# Side-Chain Replacements in a Minibinder Against Lactase

Lactase target sequence: MPLYGNFCEGFAWSVATASYQIEGGWRADGKGLSIWDKFAHTPLKVGNDDNGDVACDSYHKINEDVDMLRRLKVNHYRFSISWPRILPDGTTRKINEAGLNYYHHLIDALLAVNIKPQVNKITSSYTAWTLMDNLEWATGFAEKFGLFYINRSDPSLPRIPKQSATHYATIVNCNGFPECAHGGGFSGFGGVCSRCRGGPLCPLGIHSRRHNHSCLPDL

Starting minibinder sequence: GDLGDYRMMFSMSFPNEADARALGKINRRYFKAFAGDDSDSDDENDPLVRSIYEKQDDGTVLLTTLVR

In silico complex, binder last:
């Protein structure tokens, strides 16, 4: 049995993305224009005049993205919805079924691996920004916050785990901060969890009980 | 700002400041050790691991941790 870590049962271990920064498919299947499309297409607004036309191509890579989440062993995935993909003119007059189906397929794939979809901020969570290297607003693709590297020289945009993915997966797998995880490789993403140490992390304002042994630090 | 030098960003939400600050210290200790700094110093603005605490209107506290 893995060690019960420092966080209470039901704690949300999450990663986050934002639709414009990862989806691409900016004109795919009847998607309308967003304010972010206009912003990024304006010269000098985004570093290197980068834009979200392709981004990480997550619109076409649901299986690859869900596989990254499964390998991290997170229990939540926080994403945003690109409303022009569903409502191309901003009204319910026209509903783009292809755009709606994309989000249905994403949610179905998440549920199939027991990952809860999260479209809004959730209290009592630990969230990594971000799942993969993506368009970081004014700096374009220059910022490398992703747990996964994307090789943009390869048209298939492969997702390659960084050491940060190992760090986060280890914390998730331990449900806390392992004291001796320095040598953990990518063996099973998260390695073998040793005895974790840390402060009491259970009372996150939600009437959780302090566990006698499982939630207290063993300092 | 200073985000261009950081490699990892974590966002955590807590019901109160005491819990947020307790986790912030643990975060800094953990990530500083992997960055090669095992000193006992605990500085919220440490050059390797920065912690930002923001009290929300509903009384919850958002902790942002930035790691180089």
């Amino acid at each position: 049995m893995p060690l019960y870590g420092n966080f209470c049962e039901g704690f949300a271990w999450s990663v986050a993305t934002a639709s414009y920064q990862i989806e691409g498919g900016w004109r795919a299947d009847g998607k309308g224009l967003s304010i972010w499309d206009k912003f990024a297409h304006t010269p000098l607004k985004v570093g290197n005049d980068d834009n979200g036309d392709v981004a990480c191509d997550s619109y076409h890579k649901i299986n690859e993205d869900v596989d990254m989440l499964r390998r991290l062993k997170v229990n939540h995935y926080r994403f945003s919805i690109s409303w022009p993909r569903i409502l191309p003119d901003g009204t319910t007059r026209k509903i783009n079924e292809a755009g709606l189906n994309y989000y249905h397929h994403l949610i179905d794939a998440l549920l199939a691996v027991n990952i809860k979809p999260q479209v809004n901020k959730i209290t009592s969570s630990y969230t990594a920004w971000t799942l993969m290297d993506n368009l970081e607003w004014a700096t374009g693709f220059a910022e490398k916050f992703g747990l996964f590297y994307i090789n943009r020289s390869d048209p298939s945009l492969p997702r390659i785990p960084k050491q940060s993915a190992t760090h986060y997966a280890t914390i998730v797998n331990c449900n806390g901060f392992p004291e001796c995880a320095h040598g953990g490789g990518f063996s099973g993403f998260g390695g073998v969890c040793s005895r974790c140490r840390g402060g009491p992390l259970c009372p996150l304002g939600i009437h959780s009980r302090r566990h006698n042994h499982s939630c207290l630090p063993d300092l | 700002g200073d985000l261009g030098d950081y490699r990892m960003m974590f966002s955590m939400s807590f019901p109160n400041e005491a819990d947020a600050r307790a986790l912030g210290k643990i975060n800094r200790r953990y990530f500083k050790a992997f960055a090669g700094d095992d000193s006992d110093s605990d500085d919220e603005n440490d050059p390797l691991v920065r912690s930002i605490y923001e009290k929300q209107d509903d009384g919850t506290v958002l902790l942002t941790t930035l790691v180089r």

All structures and binding effects described here come from computation rather than measurement.

## The first helix and first strand

The starting design is the initial reference, the best design so far against which a candidate is judged. Asp19Tyr replaces a residue in the binder's first helix that only grazes target Pro203. The resulting candidate is predicted to be a far looser binder than the reference. It has no reliable pose, and the faint original contact does not explain so large a loss.

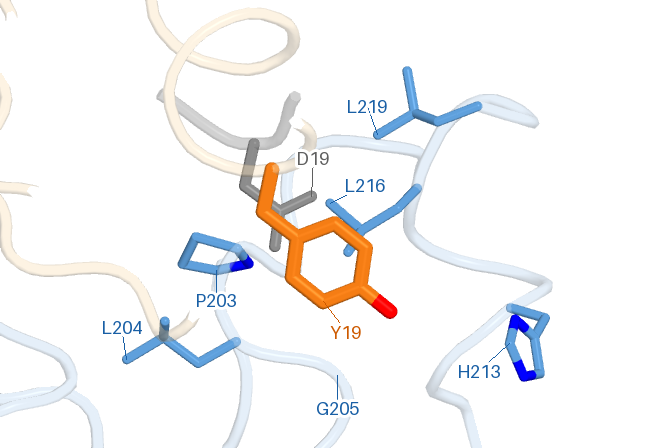
Asp19Tyr near target Pro203 and Leu204, with the old side chain in gray, the new one in orange and target residues in blue. These views use one predicted model apiece and draw its polar contacts as dashes; the text follows the consensus of the predictions, so the two can differ.

Phe10Trp alters the binder's first strand, where Phe10 rests against target Tyr126, Ala128 and Tyr168. Against lactase, this variant is predicted to perform far worse than the reference. Its placement is uncertain, but a likely reason is that the larger indole overfills a space suited to a phenyl ring.

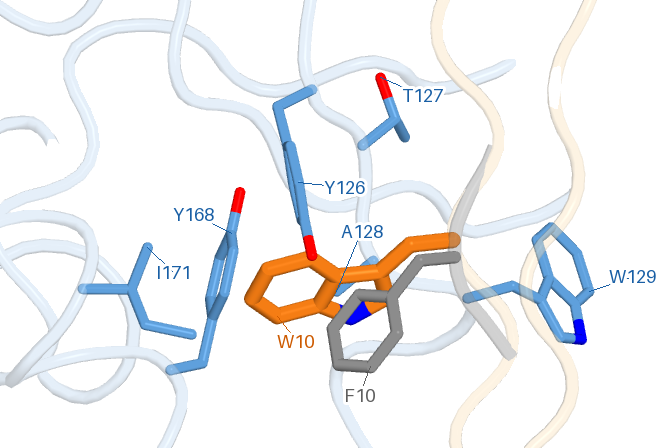
Phe10Trp, overlaid on the reference pose, with target Tyr126, Ala128 and Tyr168.

Ile26Pro replaces a helix residue that lies against target Phe177. The computed consequence is weakened binding. No dependable pose emerges. Proline lacks the amide hydrogen needed for helical hydrogen bonding, so it may distort the helix as well as alter the contact.

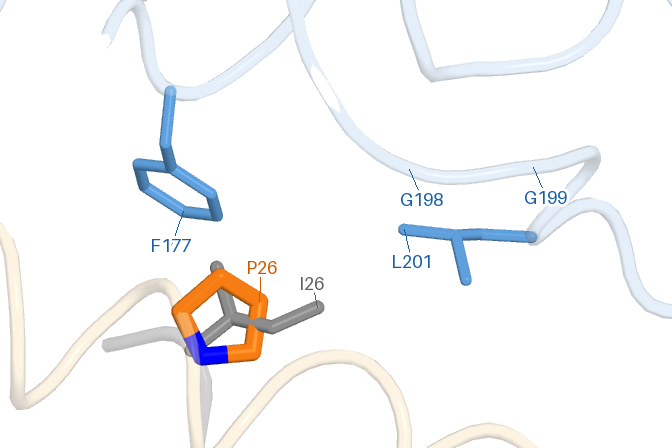
Ile26Pro with target Phe177 and Leu201.

Arg7Trp changes a strand residue that lightly brushes target Lys144 and Phe145. In the prediction, it seems to hurt binding badly. The complex cannot be modelled with confidence, and arginine's marginal contacts leave the cause unclear.

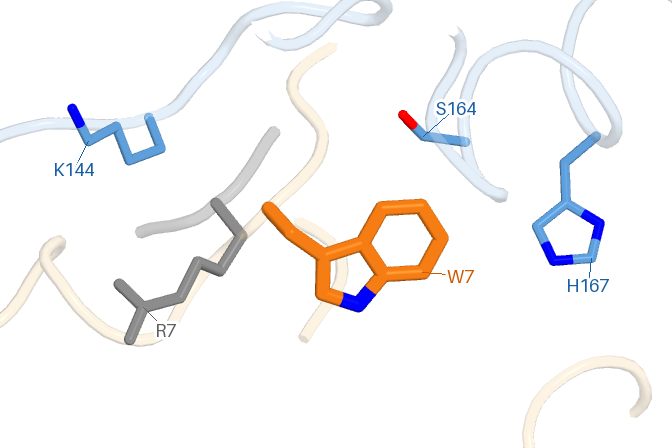
Arg7Trp with target Lys144, Ser164 and His167.

Phe31Ile is evaluated at a helix position in slight contact with target Tyr126 and Ile171. The result is expected to be a much looser binder than the reference. No clear binding mode is found. The ring may support the binder's own fold, since its target contacts hardly account for the loss.

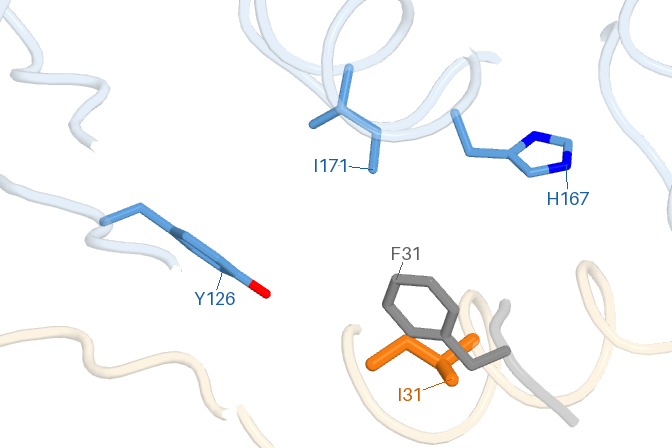
Phe31Ile with target Tyr126, His167 and Ile171.

## The strand and its flanking loops

Met12Arg replaces a strand side chain that leans on target Tyr126. The modelled variant performs far worse than the reference. Its pose is unresolved, though it plausibly pays for putting a charge where nonpolar methionine was sheltered from water.

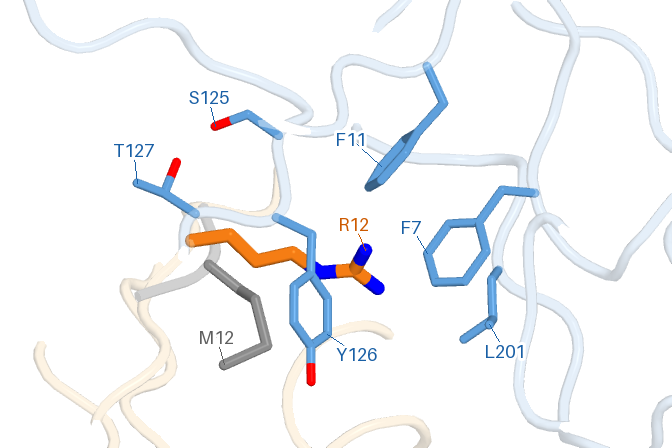
Met12Arg, overlaid on the reference pose, with target Phe7, Phe11 and Tyr126.

Leu3Val + Met12Lys changes both a binder loop residue touching target Phe145 and the methionine beside target Tyr126. The predicted consequence is greatly weakened binding. There is no trustworthy pose, and the two effects cannot be separated. The result is nevertheless consistent with position 12 disfavoring a positive charge.

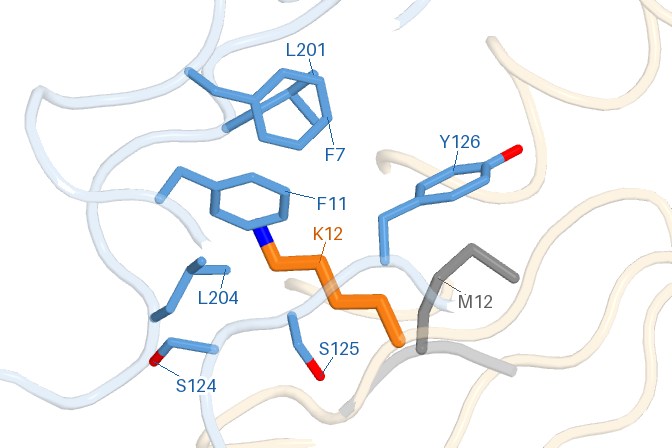
Met12Lys, overlaid on the reference pose, with target Phe7, Phe11 and Tyr126.

Pro15Lys lies in the loop after the strand, where proline contacts target Pro203 and Leu204. By computation, it seems to help binding greatly, and this candidate becomes the reference.

Lys15 itself makes no lasting contact with the target. Instead the binder shifts: its Met12 gains contacts with target Phe11 and Ser125, while its Ser13 loses a backbone hydrogen bond to target Ser125. Removing proline's backbone constraint may let the binder settle into a better fit, so the benefit could be indirect.

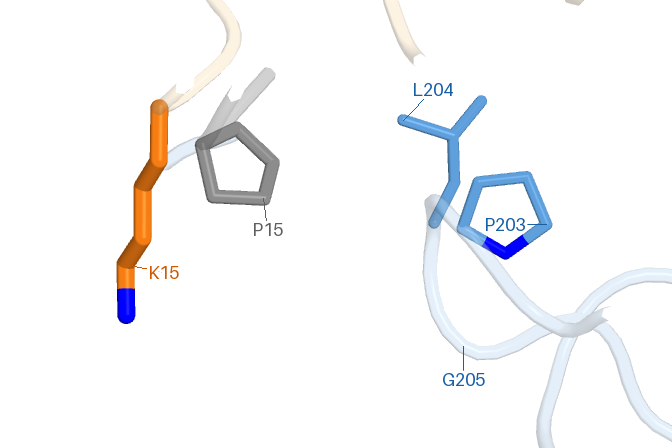
Pro15Lys with target Pro203, Leu204 and Gly205.

## The helix face and the neighboring strand

With Lys15 carried forward, Ile26His replaces a helix residue that now touches target Tyr4 and Phe177. The resulting binder is predicted to be far looser than the reference. It adopts no convincing pose. Polar histidine probably suits these aromatic neighbors less well, and together with the proline result this suggests a need for a hydrophobic residue compatible with a helix.

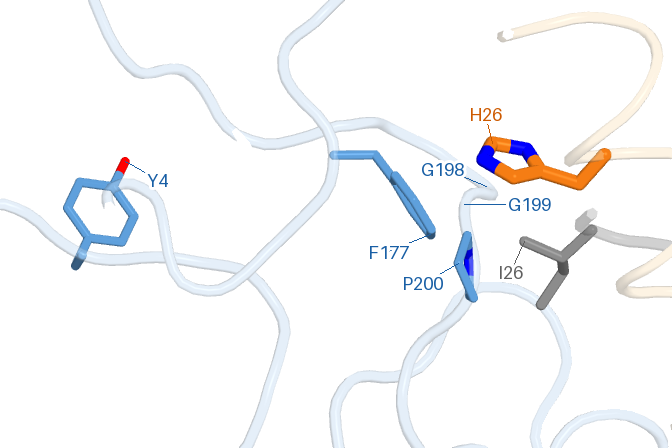
Ile26His with target Tyr4 and Phe177.

Met8Phe alters the strand where it meets target Ser164. Against the target, the variant is expected to perform much worse than the reference. Its new contacts cannot be assigned, but a rigid ring may fail to fit where flexible methionine can bend.

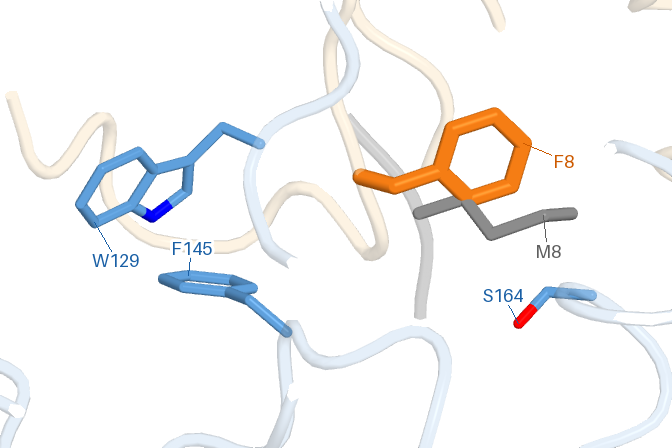
Met8Phe with target Trp129, Phe145 and Ser164.

Asn27Leu replaces a helix residue that hydrogen-bonds to target Tyr126 and nestles against both that ring and target Phe177. The modelled consequence is sharply weakened binding. No reliable arrangement appears. Leucine is similar in size but has no polar group, which makes loss of the hydrogen bond a likely cause.

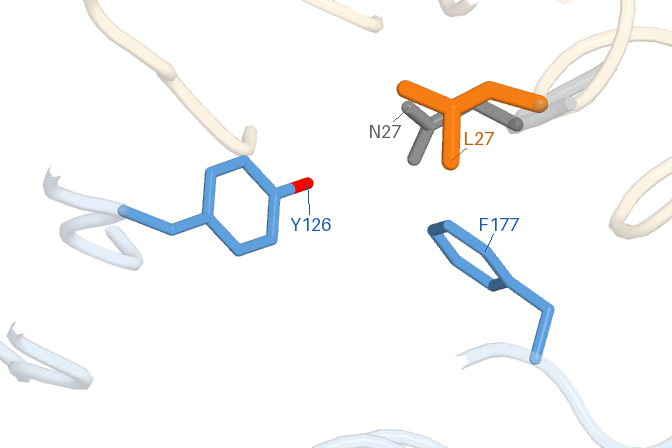
Asn27Leu with target Tyr126 and Phe177.

Tyr30Val changes a helix residue whose ring spans target Ile171, Phe177 and Pro178. It seems to hurt predicted binding severely. The pose is uncertain, but valine is probably too short to cover this surface, and its branching near the backbone is unfavorable in a helix.

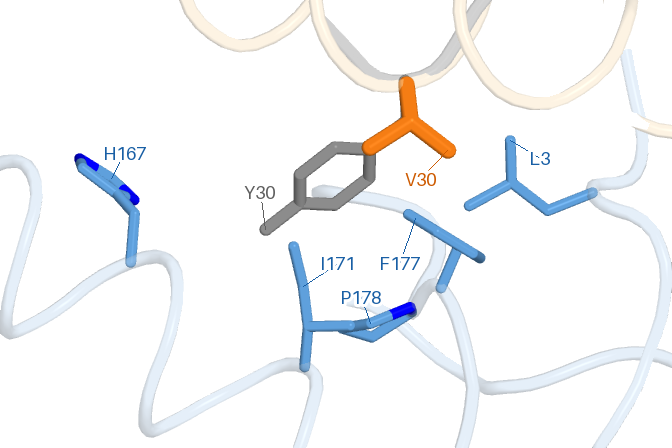
Tyr30Val, overlaid on the reference pose, with target Ile171, Phe177 and Pro178.

## The helix's C-terminal half and adjoining loop

Phe34Leu is evaluated farther along the helix, where phenylalanine sits against target His167. The result is a tighter predicted binder than the reference and takes its place, carrying both Lys15 and Leu34. Leucine keeps the contact with target His167, so an aromatic ring appears unnecessary here. Its smaller size or stronger preference for helices may help, although the contacts alone do not explain the gain.

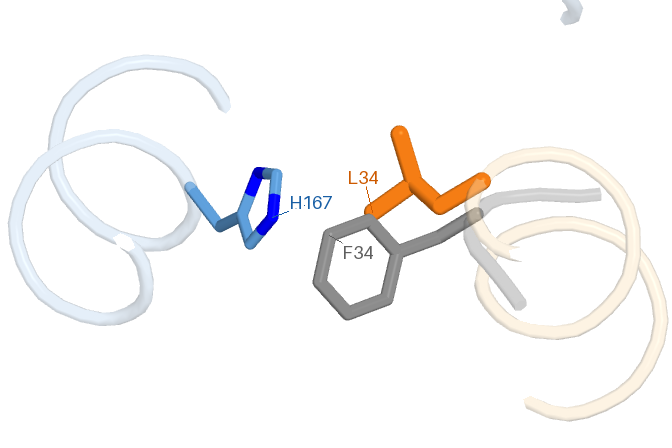
Phe34Leu with target His167.

Arg29Glu + Phe31Asn alters two helix positions. Binder Arg29 only skims target Leu3 and Glu179, while binder Phe31 now rests on target Ile171. The variant is computed to perform far worse than the reference. It lacks a well-defined pose, and neither replacement can be blamed alone. Both candidates that remove Phe31 fare poorly, however, which suggests that its ring matters.

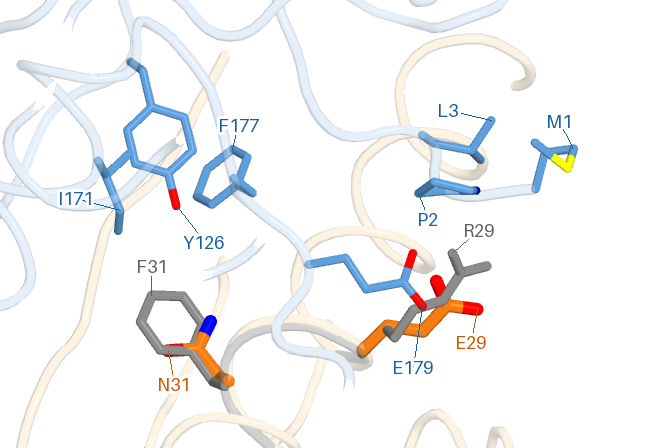
Arg29Glu + Phe31Asn, overlaid on the reference pose, with target Leu3, Ile171 and Glu179.

Asn27Glu + Asp38Trp changes the helix residue that hydrogen-bonds to target Tyr126, along with a loop residue that scarcely reaches target His182. The predicted consequence is strengthened binding, and both replacements enter the reference.

Binder Glu27 keeps the hydrogen bond, which leucine could not supply, and still lies against target Tyr126 and Phe177. Binder Trp38 spreads over target Cys180, Ala181, His182 and Gly191. Elsewhere, binder Ser11 gains a hydrogen bond to target Trp129, binder Leu23 meets target Phe7, and binder Tyr30 reaches target Cys180. The broad indole plausibly adds buried surface while glutamate preserves a polar anchor, but neither is tested alone, so the credit belongs to the pair.

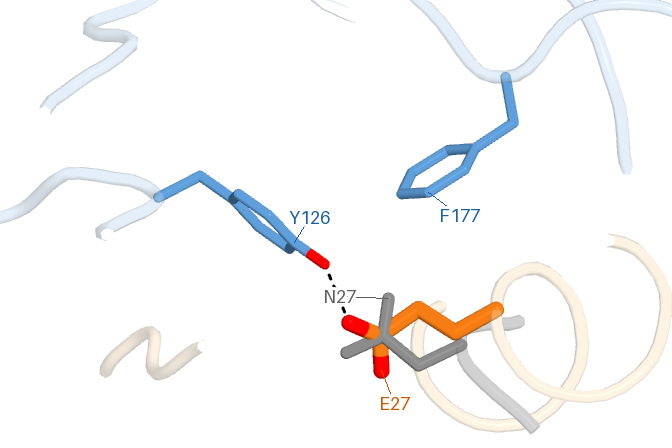
Asn27Glu with target Tyr126 and Phe177.

## The whole interface

The best design overall carries Pro15Lys + Asn27Glu + Phe34Leu + Asp38Trp. It is predicted to bind far better than the starting design, and its interface is modelled with confidence.

Final sequence: GDLGDYRMMFSMSFKNEADARALGKIERRYFKALAGDWSDSDDENDPLVRSIYEKQDDGTVLLTTLVR

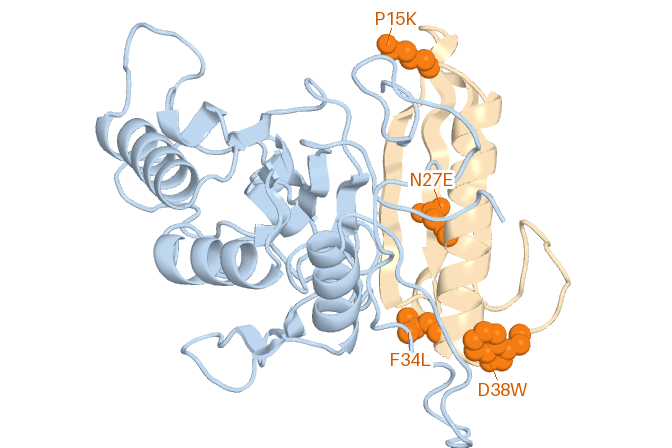
The final complex, with lactase in pale blue, the binder in pale orange and side chains that differ from the start as orange spheres.

The predictions favor a binder that pairs a strand with lactase and lays a helix alongside. In the strand, binder Met9 and Ser11 form backbone hydrogen bonds to target Trp129 and Thr127. Around them, the preferred side chains are flexible methionine at position 8, phenylalanine at 10 and uncharged methionine at 12. In the following loop, lysine at 15 is favored over proline, perhaps for its backbone freedom.

On the binder's helix, the predictions favor hydrophobic isoleucine at 26, a hydrogen-bonding partner for target Tyr126 at 27, aromatic rings at 30 and 31, and leucine at 34. Much of this face gathers around target Phe177. Tryptophan at loop position 38 extends the interface and is favored in combination with Glu27.

The replacements to avoid, by these predictions, are bulkier rings at binder positions 8 and 10, positive charge at 12, proline or histidine at 26, leucine at 27, and the smaller side chains tried at 30 and 31. Large aromatics at 7 and 19 are also disfavored, a reminder that a position with little target contact is not necessarily free to change.